# Reading a minibinder's interface with NlpE, swap by swap

The target, from the copper resistance protein NlpE of Chitinophaga lutea: MTCLLASLQAHAQEGGTPYLYKGTVDGKLPVTMFLHAVPSECSGEMIYQGIYRYDKTAEPDNWLLLNIDHNGKNQFVMVETGFSGVLVLRKVGDTLTGIWLHPDGQKQMKVELKKKPVTEGQAEKYMNELDAANERDHDC

The starting binder, 73 residues long: MEEDFESMSKEELKAYLAQKKDRLAELMGDSFDPDDEDDQDLAVLLFRFLIRHQKYSGGGEQVDKFLEFILSQ

Structure prediction before any mutation:
């Protein structure tokens, strides 16, 4: 079962592909989502890490860490750390659309996101926020 | 959640979730068509991820209750 994956592992160790999305929840709550995708060392399937925030809050540490799975196609499920919400999204071209589910199962809100250009400097900034969110959620 | 759900094939899980289609439609809202194959795939993805989250991330009462809502039909 050796294969191309060993070569890809070495090449993808540092990198990964950043994606920046902006849009709304509930048609009116602006959000920013940053995703970072790296191929798995074992299978080559993509592993996503992500954060998102509601843009109109004044809190400086309002980034939420997302635990993300996908089916290798255009469908994603993203759980907010602490199970404070679940995003169920479909990627179509430059959009991610779907719903946000309240953890009580009684409420859903529409999610509409559009992919935005991201510079190397922006990606580094968002990666720092992702790393910080991971440390907060897993550190104590 | 035991090996019952994690050992199921995608097709077995689709058949199981078809019996829960009213609950899934209630949960997912108007944009979810339980007869659409892509929406069925999405339901499988969601359910498998929640089962894994419950088992490996320490679960929590909210995840347990969320899954029980789906399963109780």
């Amino acid at each position: 079962m050796t294969c191309l994956l060993a070569s890809l592992q070495a090449h993808a160790q540092e990198g990964g592909t950043p994606y920046l999305y902006k849009g709304t929840v509930d048609g009116k709550l602006p959000v920013t989502m940053f995703l970072h995708a790296v191929p798995s060392e074992c299978s080559g399937e993509m592993i996503y890490q992500g954060i998102y925030r509601y843009d109109k809050t004044a809190e400086p540490d309002n980034w939420l860490l997302l635990n993300i799975d996908h089916n290798g196609k255009n469908q994603f499920v993203m759980v907010e750390t602490g199970f404070s919400g679940v995003l169920v999204l479909r990627k179509v071209g430059d959009t991610l659309t779907g719903i946000w589910l309240h953890p009580d199962g009684q409420k859903q809100m529409k999610v509409e996101l559009k992919k935005k250009p991201v510079t190397e400097g922006q990606a580094e900034k968002y990666m720092n926020e992702l790393d910080a969110a991971n440390e907060r959620d897993h550190d104590c | 959640m035991e090996e019952d759900f994690e050992s199921m094939s995608k097709e077995e899980l689709k058949a199981y979730l078809a019996q829960k289609k009213d609950r899934l439609a209630e949960l997912m809202g108007d944009s979810f068509d339980p007869d659409d194959e892509d929406d069925q795939d999405l339901a499988v993805l969601l359910f498998r991820f929640l089962i894994r989250h419950q088992k490996y991330s320490g679960g929590g009462e909210q995840v347990d209750k969320f899954l029980e809502f789906i399963l109780s039909q």

The site is a face of target strands carrying V77, V79, V86, V88, I99 and L101, with F83, P103 and G105 in adjoining loops. Polar target residues include D69, K73, Q75, R90 and Q108. The binder lays helix 3 on the strands, with support from helices 2 and 4.

All structures and outcomes here are a prediction model's view of the interface, with no lab measurement behind them. Each mutant is made from, and compared with, the best design so far. Swaps always refer to binder residues.

## 1. L46I

L46I, in helix 3, ranks far worse. Leucine rests against target V77 and V88, while with isoleucine the model cannot place the binder reliably. Both are hydrophobic and equal in size, so shape is the likely issue: isoleucine branches next to the backbone and suits a helix less well.

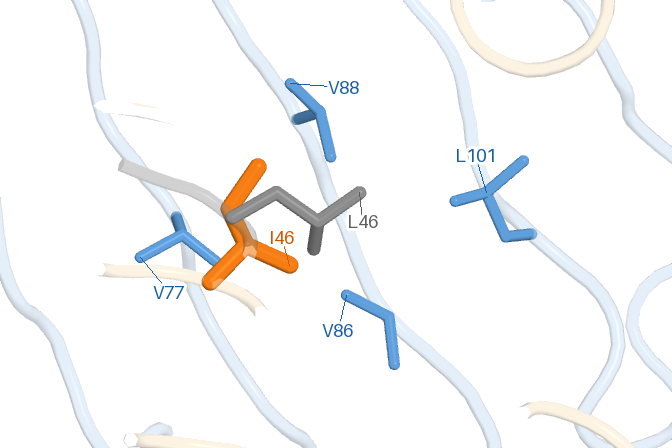
L46I with target V77, V86, V88 and L101; in the close-ups, old side chains are gray, new ones orange and target residues blue. Dashes in these pictures mark polar contacts in a single prediction; the text goes by what most predictions agree on, which may be fewer bonds.

## 2. L50E

L50E, a turn further along, is a predicted loss. Leucine lies against target F83, whereas glutamate only grazes target L101 and G105, and the binder docks differently. A carboxylate is probably a poor partner for that aromatic ring.

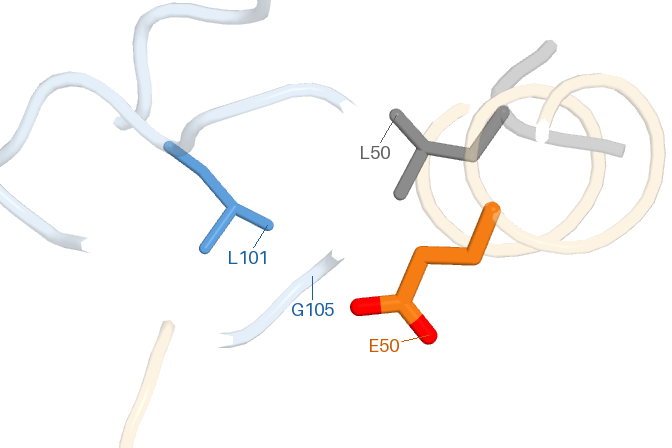
L50E with target L101 and G105, the old binder overlaid on the new pose.

## 3. G29Q

With G29Q, the ranking is about the same. This loop position goes from brushing target Q108 to hydrogen bonding with it. Elsewhere, binder H53 gains contact with target F83 and binder M28 leaves target V88. An exposed hydrogen bond may add little, since water offers similar partners.

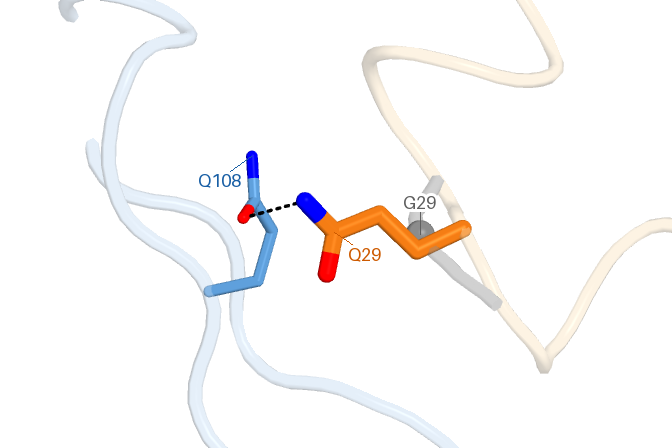
G29Q beside target Q108.

## 4. D39I+L46A+F49L+H53F

D39I+L46A+F49L+H53F, all in helix 3, brings a large predicted loss. The swaps remove the acid paired with target R90, shrink the side chain on target V77 and V88, replace the ring spanning target N67 to V79, and change a histidine that scarcely reaches the target. No dependable complex emerges, and blame cannot be divided.

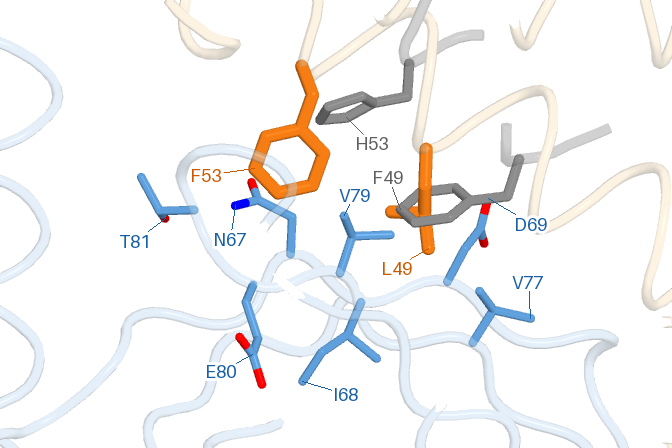
F49L and H53F with target N67, D69, V77 and V79.

## 5. L27I+M28F+L46Y+R52F

L27I+M28F+L46Y+R52F ranks much worse, leaving the docking uncertain. In helix 2, L27 originally touches target L101 and G105, and M28 touches target V88 and I99. Aromatic rings at 28 and 46 could crowd the strands, and F52 cannot keep arginine's salt bridge to target D69. Any of these may contribute.

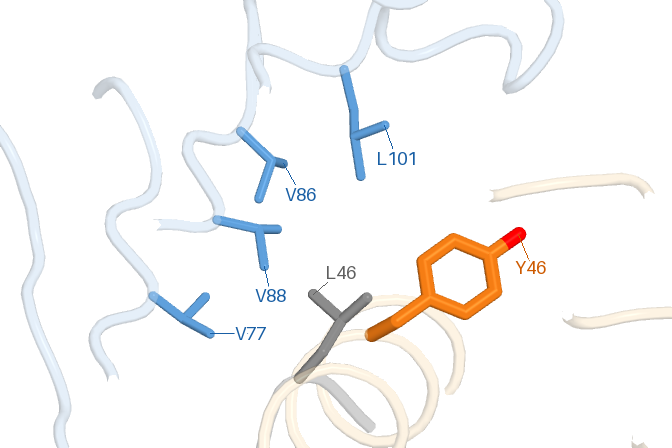
L46Y overlaid on the earlier pose, with target V77, V86, V88 and L101.

## 6. L27M+L45N+L46W+L50K

For L27M+L45N+L46W+L50K, the predicted loss is large, and the model finds no convincing fit. Four interface leucines go at once, including L45, which nestles among target D69 to N71 and Q75 to V77. Polar groups at 45 and 50 and a bulky indole at 46 are all plausible liabilities.

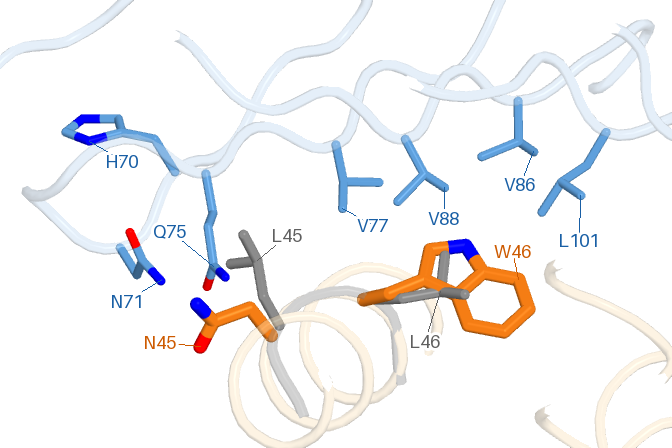
L45N and L46W overlaid on the earlier pose, with target H70, Q75, V77, V88 and L101.

## 7. D39N

D39N leaves the ranking essentially unchanged. The helix 3 salt bridge to target R90 becomes a hydrogen bond to the same arginine, and an unfavorable approach between binder K10 and target K73 disappears. A neutral polar group appears sufficient here.

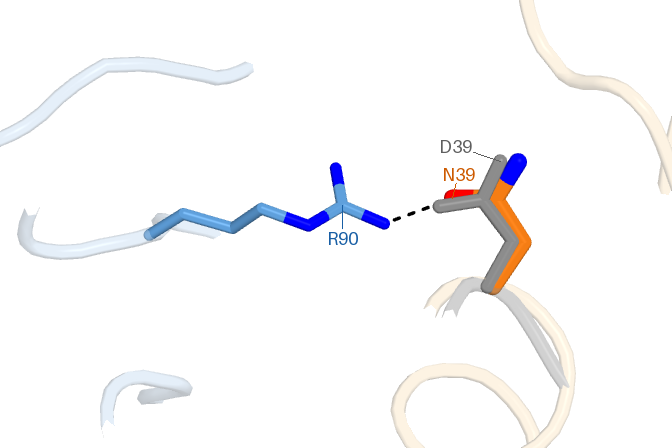
D39N beside target R90.

## 8. D39P

D39P ranks far worse, with no trustworthy placement on the target. Since asparagine is tolerated, lost charge alone is an unlikely cause. Proline's side chain cannot hydrogen bond to target R90, and its rigid ring may also distort this early part of helix 3.

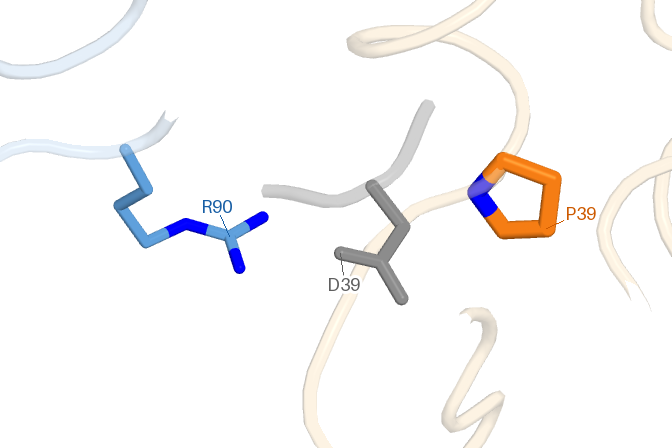
D39P overlaid on the earlier pose, beside target R90.

## 9. E26S

E26S, in helix 2, makes no real difference to the ranking. Glutamate and serine alike only skim target Q108, so this side chain seems to contribute little.

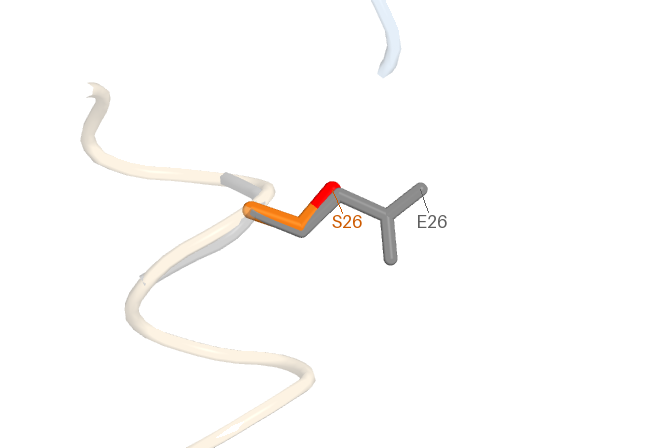
E26S, with no target residue close enough to be drawn.

## 10. F69L

F69L is a predicted gain and becomes the best design so far. In helix 4, phenylalanine has no lasting contact with the target, while leucine settles against target G105. Glycine leaves its backbone exposed, and the smaller, more flexible leucine may fit there more easily. The gain comes even though binder L27 loses target L101 and binder F66 loses G105.

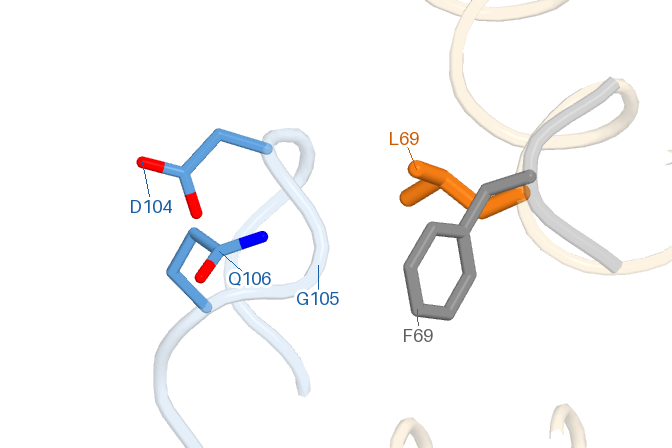
F69L with target D104, G105 and Q106.

## 11. L42K+L45Y+R52M+F66L

On the F69L background, L42K+L45Y+R52M+F66L ranks far worse, and its docking is unresolved. Lysine replaces a leucine on target Q75 and V88, bringing positive charge near target R90. Tyrosine enlarges the closely surrounded position 45, methionine gives up the salt bridge to target D69, and leucine replaces the ring on target F83, L101 and P103. None is tested separately.

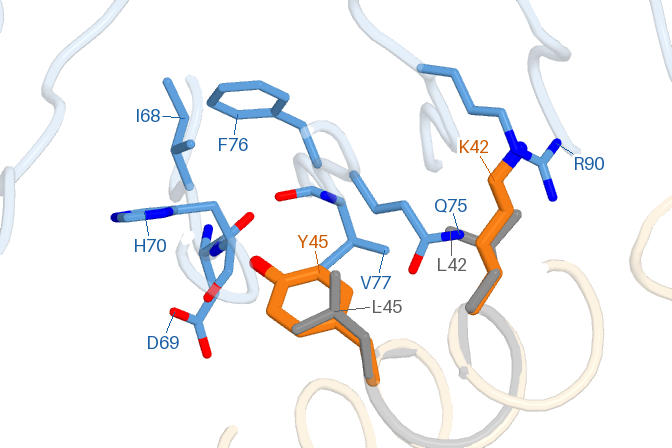
L45Y and L42K overlaid on the earlier pose, with target D69, Q75, V77 and R90.

## 12. D39S+L45D+F49A+F66N

A large predicted loss follows D39S+L45D+F49A+F66N. S39 still hydrogen bonds to target R90, but D45 and A49 only graze strands that leucine and phenylalanine covered broadly. N66 trades packing on target F83, L101 and P103 for a hydrogen bond to the backbone of target H102. The polar contacts apparently cannot repay so much lost packing.

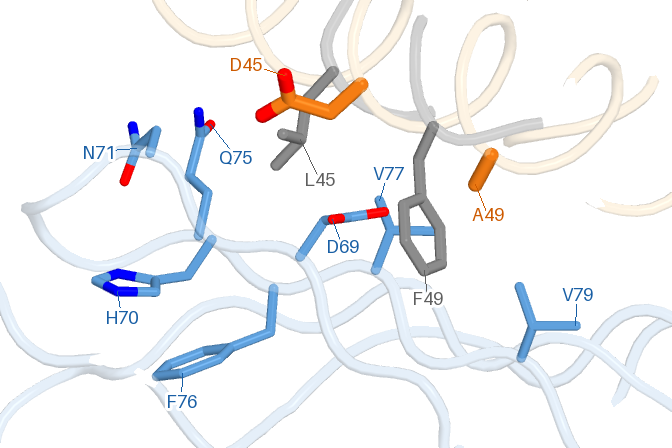
L45D and F49A with target D69, N71, Q75, V77 and V79.

## 13. L27F

L27F ranks worse. The ring adds contact with target L101 while keeping G105 and a backbone hydrogen bond to Q108. However, binder D41 loses its salt bridge to target K73, L42 its hydrogen bond to target Q75, and L45 its contact with target N71. Extra bulk on helix 2 may be nudging helix 3 out of place.

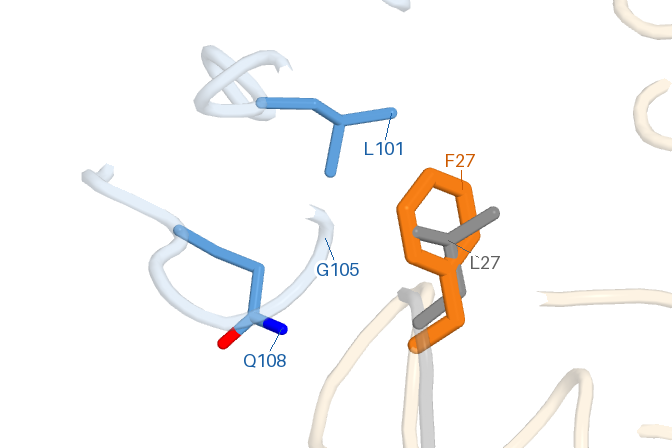
L27F with target L101, G105 and Q108.

## 14. L46S+L50F+F66M+L69E

L46S+L50F+F66M+L69E ranks much worse, with no reliable binding arrangement. Serine replaces the leucine on target V77 and V88, both 50 and 66 change shape beside target F83, and glutamate replaces the leucine on target G105, near the acidic D104. Losing hydrophobic cover is a reasonable explanation, though no single swap is isolated.

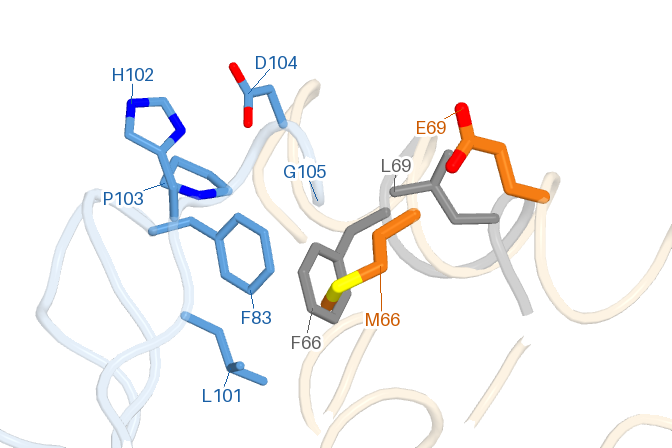
F66M and L69E overlaid on the earlier pose, with target F83, L101, P103, D104 and G105.

## 15. S31M

S31M ranks about level. From its loop, serine hardly reaches target I99, while methionine lies across target V88, G98 and I99. Binder M28 meanwhile loses V88 and I99, so one methionine seems merely to take over from another. The salt bridge from binder D41 to target K73 also goes.

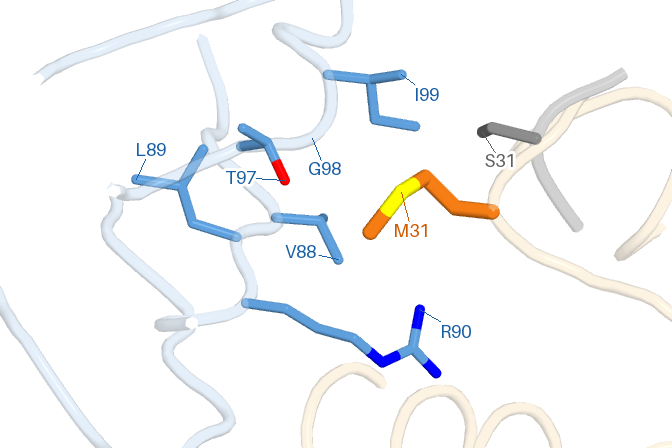
S31M with target V88, G98 and I99.

## 16. F49T

F49T ranks better and joins F69L in the best design so far. Phenylalanine spreads over target N67, I68, D69, V77 and V79. Threonine keeps only D69 and V77, but adds a hydrogen bond to D69. Its hydroxyl and methyl plausibly suit this border between an acid and a valine. Binder F66 also regains target G105, while binder M28 and L46 lose target V88.

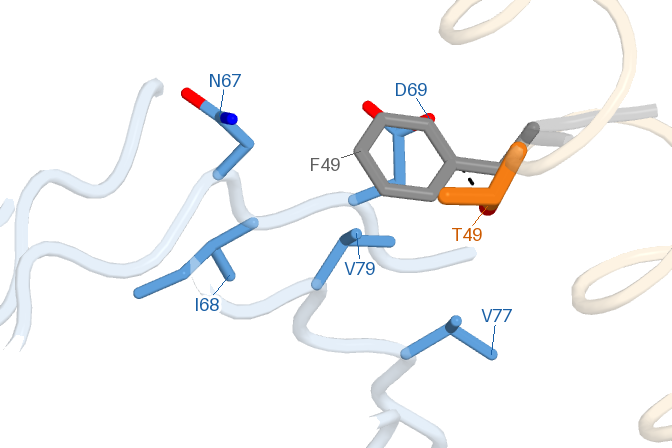
F49T with target N67, I68, D69, V77 and V79.

## 17. E26Q+L27V+L42E+Q62K

E26Q+L27V+L42E+Q62K gives a predicted gain, and all four swaps are carried forward. E42 forms a salt bridge with target R90, keeping leucine's contact with V88 and backbone hydrogen bond to Q75, though it packs less against Q75. Q26 and V27 retain backbone hydrogen bonds to target Q108, with V27 giving up G105. K62 stays on target F83, and binder L46 now reaches target L101. The new salt bridge is an appealing explanation, but the credit belongs to the set.

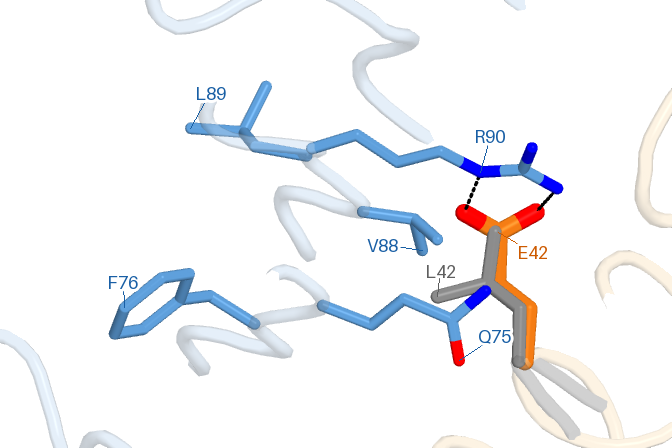
L42E with target Q75, V88 and R90.

## 18. D38E

With D38E, the ranking holds roughly steady, so D38 stays. Near the start of helix 3, the longer acid keeps the backbone hydrogen bond to target Q75 but switches its salt bridge from target K73 to R90. That looks like an even trade.

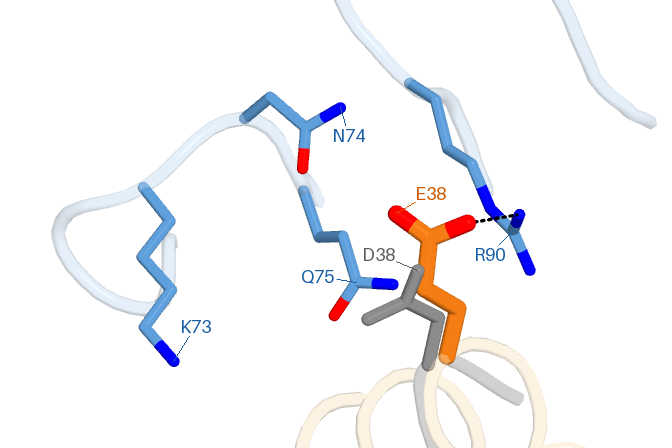
D38E with target K73, Q75 and R90.

## The final design

The best design overall is mutant 17, carrying E26Q+L27V+L42E+F49T+Q62K+F69L. It ranks far better than the start, and its interface is predicted with confidence.

Final sequence: MEEDFESMSKEELKAYLAQKKDRLAQVMGDSFDPDDEDDQDEAVLLFRTLIRHQKYSGGGEKVDKFLELILSQ

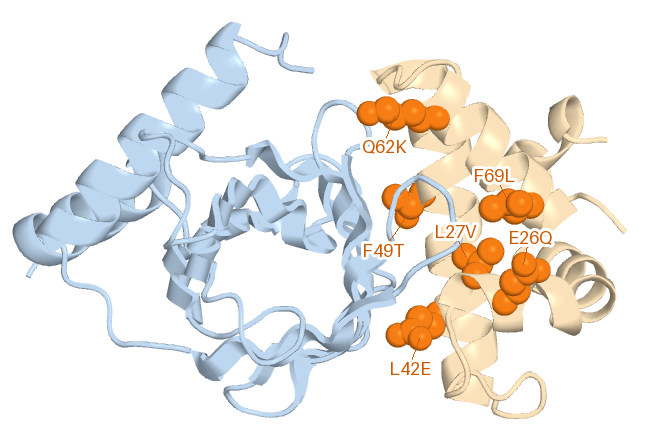
The final complex, with the target pale blue, the binder pale orange and side chains that differ from the start as orange spheres.

## What this target wants

The predictions favor a hydrophobic center on helix 3: L45 around target Q75 to V77, L46 on target V77 and L101, and L50 on target F83. Even isoleucine is a large predicted loss at 46. The case for L45, like that for F66 on target F83, L101 and P103, rests on contacts and combined swaps. Nearby, leucine is preferred to phenylalanine at 69, against target G105.

Around that center, the model favors complementary polar groups. Binder D38 and D41 face target K73, D39 and E42 face target R90, and T49 and R52 face target D69. Position 39 also accepts asparagine, and 38 glutamate. Positions 26 and 27 meet target Q108 through backbone hydrogen bonds.

The predictions argue against proline at 39, glutamate at 50, phenylalanine at 27, and replacing several central hydrophobic residues together. Extra contacts from loop positions 29 and 31 bring no predicted gain, whereas a smaller side chain matched to its neighbors, as at 49, can.